Binder swaps against a UBC core domain-containing protein

A phenylalanine lies amid the strands of this site, with isoleucines and a leucine nearby and charged side chains around them. It belongs to the target, a UBC core domain-containing protein from the Bacteroidota/Chlorobiota group. Every structure and binding effect described here is computed, not measured.

Target sequence: MSPRQRRIQADFEKLKNEFYNHPYIKLIYDDSDGNIPERYFVIFKNISGIKLNPDSTRENKIIEKINEHKIEIYLHIDYPKVKPQCYMLTDIFHPNFRMASPNDICIGDFWAPGETLVDIIYQIGEMIQFKNYNVTSPLNGVAAKWARENENLFPIDNKEIRTGEIEIELKNNDDSGNEITIELK

Starting minibinder, 70 residues: QDDDFDDDDDAAFEAWYRRRRAFFEDDDDDDDEDDRELRRILSLLAADDDLSLRDQYRVVRLFYARRRRR

The predicted pose of the binder on its target:
Amino acid sequence: MSPRQRRIQADFEKLKNEFYNHPYIKLIYDDSDGNIPERYFVIFKNISGIKLNPDSTRENKIIEKINEHKIEIYLHIDYPKVKPQCYMLTDIFHPNFRMASPNDICIGDFWAPGETLVDIIYQIGEMIQFKNYNVTSPLNGVAAKWARENENLFPIDNKEIRTGEIEIELKNNDDSGNEITIELK
Amino acid sequence: QDDDFDDDDDAAFEAWYRRRRAFFEDDDDDDDEDDRELRRILSLLAADDDLSLRDQYRVVRLFYARRRRR
Repeated sequence: MSPRQRRIQADFEKLKNEFYNHPYIKLIYDDSDGNIPERYFVIFKNISGIKLNPDSTRENKIIEKINEHKIEIYLHIDYPKVKPQCYMLTDIFHPNFRMASPNDICIGDFWAPGETLVDIIYQIGEMIQFKNYNVTSPLNGVAAKWARENENLFPIDNKEIRTGEIEIELKNNDDSGNEITIELK
Repeated sequence: QDDDFDDDDDAAFEAWYRRRRAFFEDDDDDDDEDDRELRRILSLLAADDDLSLRDQYRVVRLFYARRRRR
């Protein structure tokens, strides 16, 4: 088994363990015939981002919240030496999402061996929420200008999506001591 | 384009939708790994209700864009 195949197998196990019962994130992949997936489709549910309303014009941008987002993550031949390819499958208005073919998502130039696909998926989810965005080197200049002018609206969604943070948030919203349900790692 | 509205995508989607059966039957499966992988992808997505036909079309477009080589 090659180093790349070992990494991809480890990626698959971590993704399954993290997301199989996640309240907001669903993975779709082909593991048939003992195949180790090199392509993942990720559905973000009940996570708010924004898109432009179809009635928008150059002069009048109409912003619309959207709560479901779909992406593709592809582990190309140079992975993991080179970061994975991430593509947006649904409409979004965000500085770091290209809104024209090939609809790529900029997760940053930094890629290190210790970074995981789990971290990338969470990063993209937090980008969708406008908890994380870059207006300096955008893929969508119109969205970057809009984001600079509207920083007071951000984040668009305050939900914690990382598993440990979700458990802490739910505990704080409980009406009583919920110490029995502490499942921290 | 400064506008994020994509009228050309709607027309291209309708054309793809009308021809999608022929598209898969026109792919020779005797020698192209990429065409076989696209068929596996679309079979996977067709079995899952969370990805619409428009989502599937965008997957097809992205697959073609990555497949082009010089």

That phenylalanine is target F41, initially covered by binder I41 and L45 from helix 2 and V59 from helix 3. Each round makes one or more swaps in the incumbent, the best binder so far.

Round 1. D35T+L51F+R69Q changes two helix residues with no stable target contact and loop residue L51, which rests on target I43 and K70. In silico, the set should raise affinity, and it becomes the incumbent. F51 keeps both partners and adds target I28 and F41, while the pose shifts and binder R40 and R58 lose salt bridges. The larger ring probably covers the hydrophobic patch better, though this round does not isolate it.

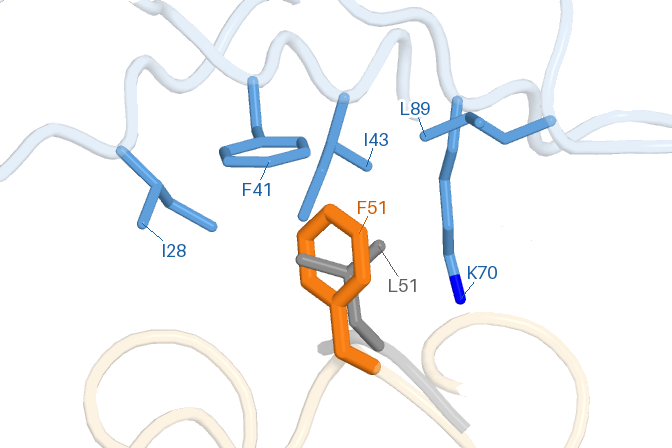
L51F, with the old side chain gray, the new one orange, and target I28, F41, I43, K70 and L89 blue. These views use one predicted model apiece and draw its polar contacts as dashes; the discussion ignores those that don't recur across predictions.

Round 2. L45Y replaces a helix 2 leucine that lies against target F41. The predicted binding outlook is strongly negative, so L45 stays. The variant cannot be placed reliably on the target. A bulky ring with a polar hydroxyl may not fit the space that leucine fills.

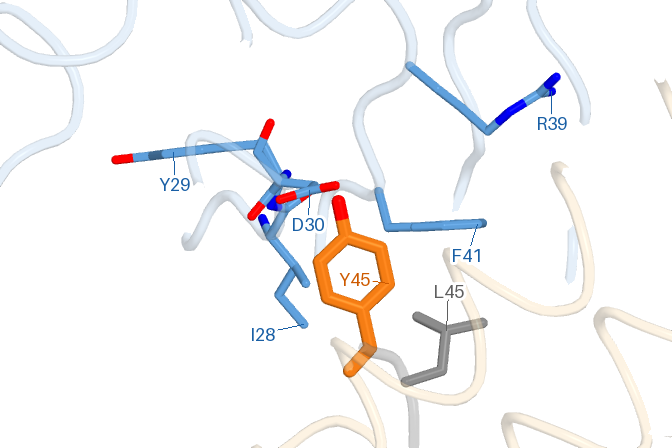
L45Y with target I28, Y29, D30, R39 and F41.

Round 3. D55E lengthens a helix 3 acid that leans on target K70 and forms a salt bridge with it. Predicted affinity goes up, and the swap is carried forward. E55 holds K70 and also reaches target T90. Elsewhere, binder R40 regains its bridge to target D30 and binder R58 hydrogen-bonds to the backbone of target M88, while binder D48 and D50 each lose a salt bridge. The extra methylene plausibly lets helix 3 settle better without giving up the charge pair.

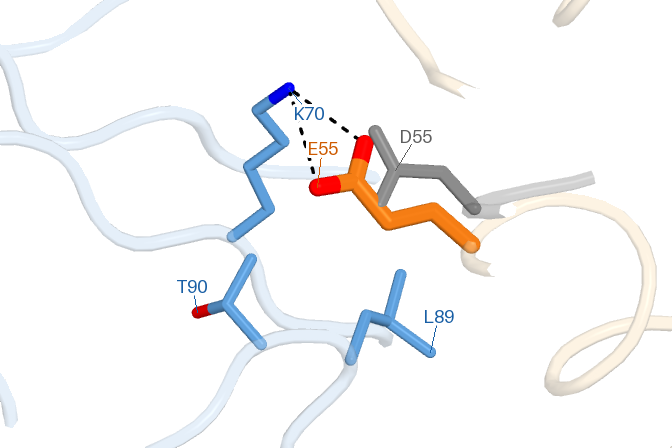
D55E with target K70, L89 and T90.

Round 4. F51L+S52Q+R61S replaces the ring spanning target I28, F41, I43 and K70, along with residues that graze target K70 and S101, respectively. Against the incumbent, modelled affinity is lower, and the set is dropped. L51 reaches only K70, and binder L44 and L62 lose contact with target F41 and P102, respectively. Read alongside round 1, this suggests that the ring helps seat the wider interface.

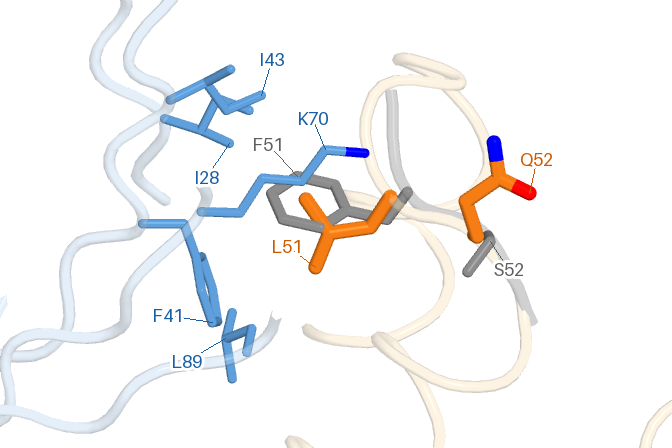
F51L+S52Q with target I28, F41, I43, K70 and L89.

Round 5. D3E+L44E alters a loop residue that skims target R58 and a helix 2 leucine lying across target I28, Y29, D30 and F41. The pair is expected to lower affinity and is not kept. E3 remains marginal, while E44 contacts only D30, another acid. Charge repulsion and lost hydrophobic cover are the likely costs.

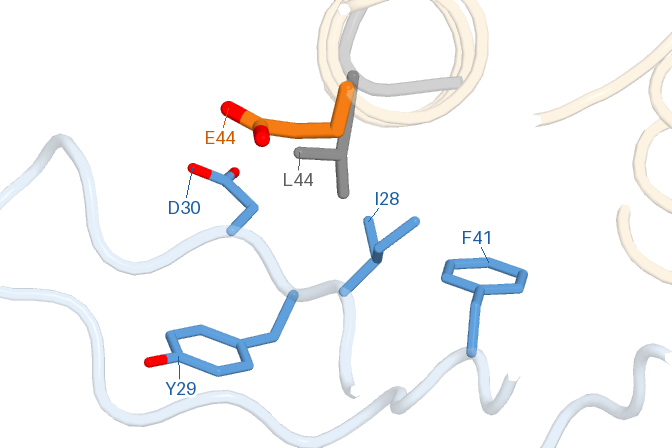
L44E with target I28, Y29, D30 and F41.

Round 6. A65V enlarges a helix 3 residue with no lasting target contact. In silico, it should not alter affinity, and A65 stays. Valine also finds no partner, which probably explains the indifference. Binder R58 trades contact with target N103 for a salt bridge to target D91.

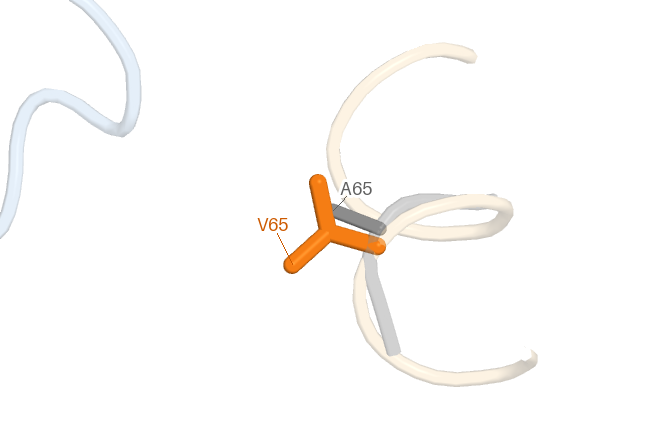
A65V, with no target residue near enough to draw.

Round 7. I41V+F51E+E55W changes the isoleucine on target R39 and F41, the ring on the hydrophobic patch, and the acid paired with target K70. The computed binding outlook is strongly negative, and the incumbent stands. No dependable pose emerges. Putting a charge on the patch and removing a salt bridge could both hurt, as could shortening I41, but their shares cannot be separated.

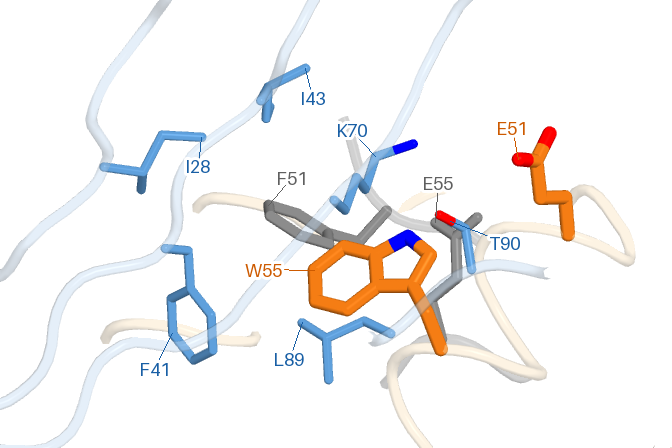
F51E+E55W with target I28, F41, I43, K70, L89 and T90.

Round 8. E37W+E55I replaces the acids that pair with target R39 and K70. Predicted affinity falls sharply, and neither swap is kept. The binder's placement becomes uncertain, leaving no new contacts to read. Hydrophobic side chains cannot replace these charge pairs, which may help align the two helices on the target.

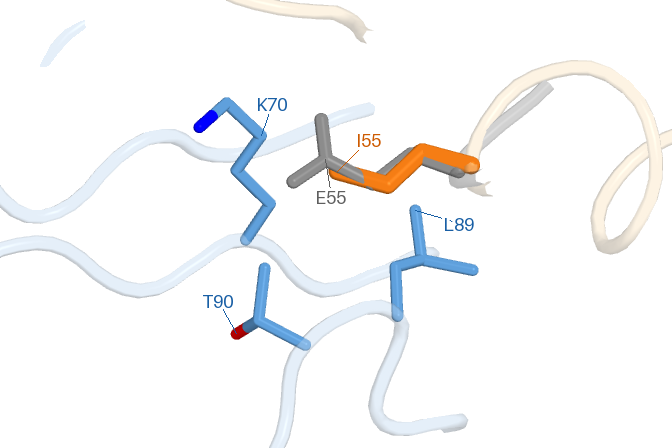
E55I with target K70, L89 and T90.

Round 9. F63K replaces a helix 3 ring that only brushes target R39. Modelled affinity is lower than the incumbent's, so F63 stays. K63 makes no stable target contact, and so small a change in contacts does not explain the loss. A positive charge near R39 is one possible cause.

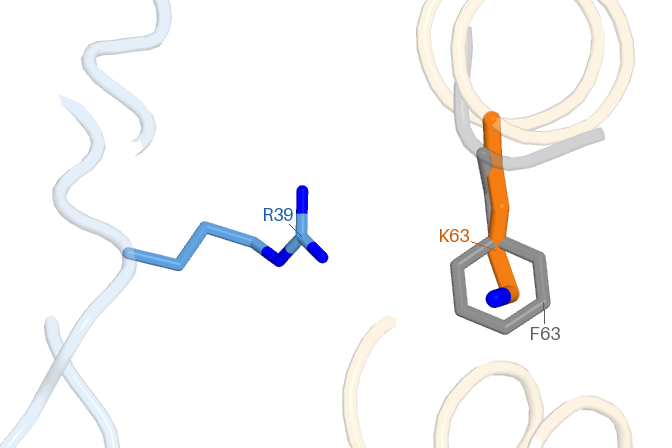
F63K with target R39.

Round 10. F5L+L44I changes a loop residue that now has no regular partner and the leucine on target I28, Y29, D30 and F41. The pair is expected to leave affinity intact, and the incumbent stands. L5 grazes target A100, while I44 loses I28 but holds the other partners. Isoleucine apparently preserves enough hydrophobic cover.

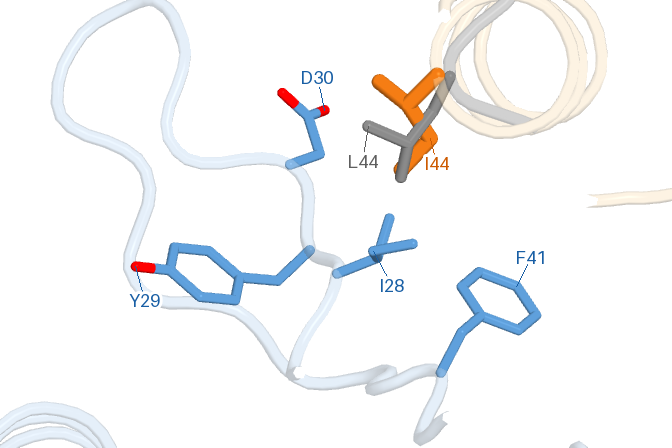
L44I with target I28, Y29, D30 and F41.

Round 11. F5Y adds a hydroxyl to that same unengaged loop residue. In silico, affinity should stay about level, and F5 is retained. Y5 only skims target L52 and M99, probably too lightly to matter.

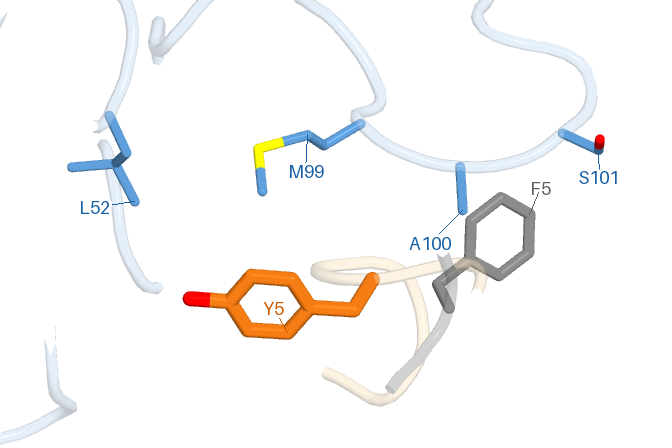
F5Y with target L52, M99, A100 and S101.

Round 12. L44I alone replaces the leucine over target I28, Y29, D30 and F41. The predicted binding outlook is neutral, so L44 stays. I44 again gives up only I28. With the swap isolated, that particular contact looks dispensable, provided a hydrophobic side chain covers the rest.

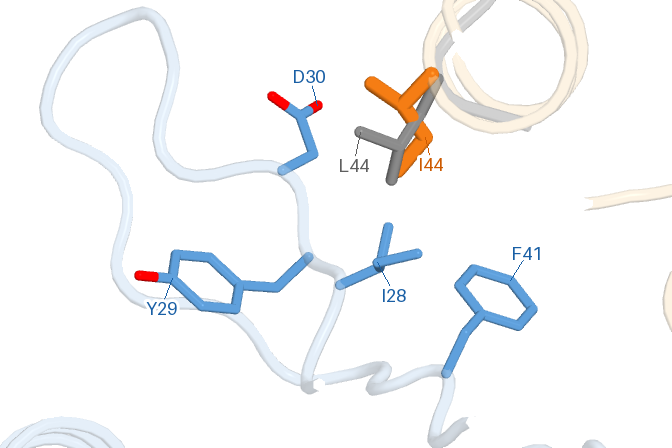
L44I beside target I28, Y29, D30 and F41.

Round 13. S52V changes a loop serine in glancing contact with target K70. Predicted affinity drops steeply, and the swap is discarded. No reliable pose is found, and serine's slight contact does not account for that. Lying between binder F51 and helix 3, it may support a local backbone shape that branched, nonpolar valine disturbs.

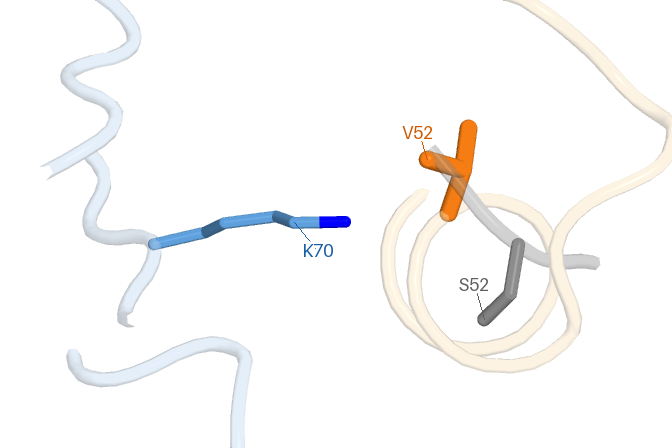
S52V laid onto the earlier design's pose, with target K70.

Round 14. Q1D+D50M+R58W changes the free first residue and two interface residues. Binder D50 pairs with target K26, rests on target I28 and I43, and makes a backbone hydrogen bond to target K70. Binder R58 bonds to the backbone of target M88 and lies against target L89 and N103. Computed affinity is lower than the incumbent's, and the set is dropped. M50 keeps the backbone bond and touches K26 and I43, but loses the salt bridge and I28. W58 keeps its packing without the M88 bond. Either lost polar interaction could contribute.

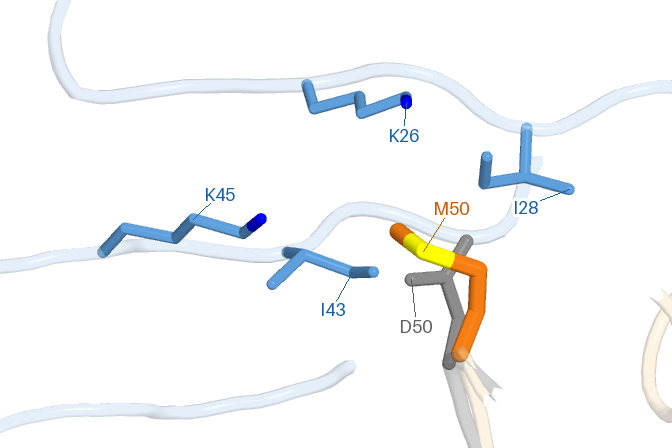
D50M with target K26, I28, I43 and K45.

Round 15. E55G removes the side chain that meets target K70 and T90. It is expected to lower affinity, so E55 stays. G55 has no stable partner, and binder R58 lets go of target M88 and N103. Binder D48 and D50 regain bridges to target K26 and K45, respectively, evidently without making up the loss. The missing K70 pair is a likely cause, and glycine may also loosen the helix.

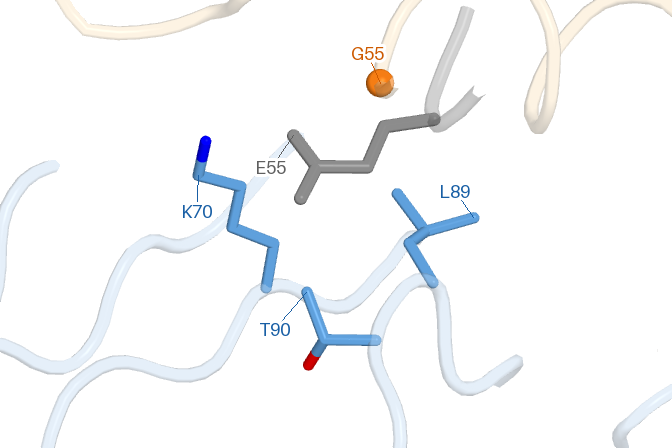
E55G with target K70, L89 and T90.

Round 16. D48S+R66Q changes a helix 2 acid currently without a partner and a helix 3 arginine. That arginine pairs with target E72, bonds to target Q85 and lies on target Y74 and Y87, close to the positive charge of target R39. In silico, the pair should raise affinity, and it becomes the incumbent. S48 touches target I28, while Q66 hydrogen-bonds to both R39 and E72 and stays on Y74. A neutral amide can donate and accept hydrogen bonds, which probably suits this mixed-charge spot, though S48 may share the credit.

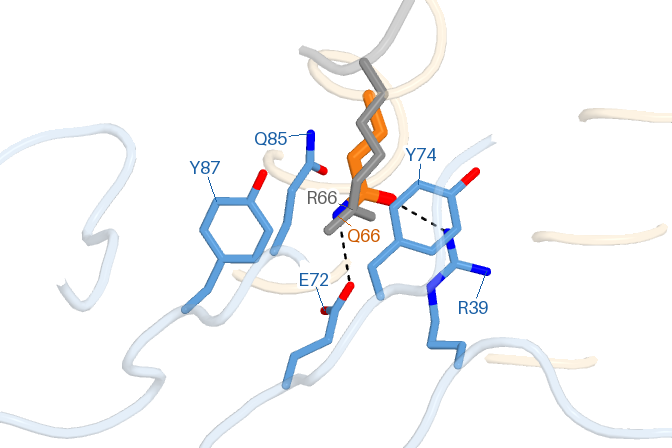
R66Q with target R39, E72, Y74, Q85 and Y87.

Round 17. R40K+L44M+R58F changes the arginine paired with target D30, the leucine over target I28, Y29, D30 and F41, and the arginine on target M88, L89 and N103. The predicted binding outlook is negative, and the incumbent stands. K40 and M44 keep their predecessors' contacts, whereas F58 retains packing but loses the bond to the M88 backbone. Round 14 shows the same loss, which points to that bond, although neither round isolates it.

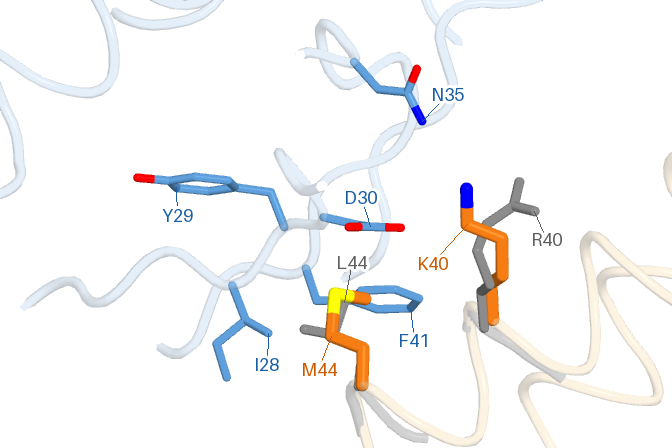
R40K+L44M with target I28, Y29, D30, N35 and F41.

Round 18. E37Y+D50A replaces the acid paired with target R39 and the loop acid that now bridges target K26 and K45 while resting on target I28 and I43. Predicted affinity stays about the same, and the pair is not adopted. Y37 hydrogen-bonds to R39, A50 keeps only the backbone bond to target K70, and binder I41, L44 and S48 each lose some packing. The contacts do not explain this tolerance, but it suggests that the D50 salt bridges are not essential.

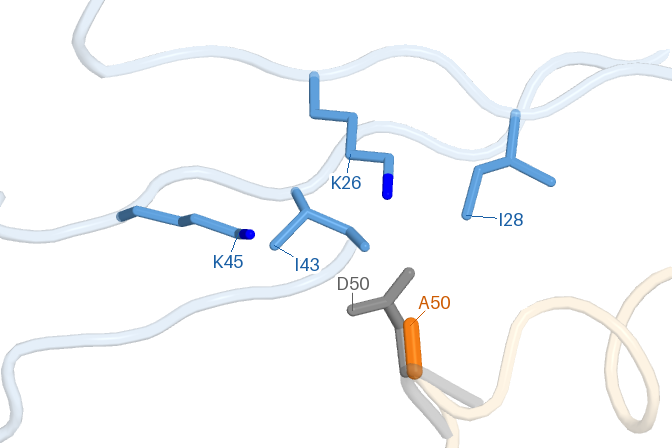
D50A with target K26, I28, I43 and K45.

The best design overall is the round 16 incumbent, D35T+D48S+L51F+D55E+R66Q+R69Q relative to the start. It is predicted to bind far better than the starting design, with a confidently modelled interface.

Final sequence: QDDDFDDDDDAAFEAWYRRRRAFFEDDDDDDDEDTRELRRILSLLAASDDFSLREQYRVVRLFYAQRRQR

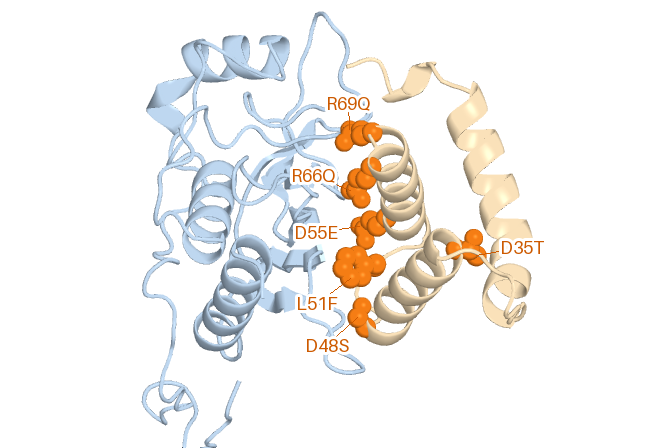
The final complex, with the target pale blue, the binder pale orange, and side chains that differ from the start as orange spheres.

The predictions favor hydrophobic cover over target I28, F41, I43 and L89, supplied by binder I41, L45, V59, a phenylalanine at 51, and leucine or isoleucine at 44. Around that center they favor matched polar groups on the binder: glutamate at 55 for target K70, probably arginine at 58 for the backbone of target M88, and a partner at 37 for target R39. Glutamine at 66, linking target R39 and E72, is favored together with serine at 48. Binder positions 5 and 65 tolerate the swaps tried.

The predictions argue against tyrosine at binder position 45, valine at 52, glycine at 55 and lysine at 63. With less certainty, because the swaps come in groups, they also disfavor acids at 44 or 51, bulky hydrophobic side chains at 55, and aromatic rings at 58.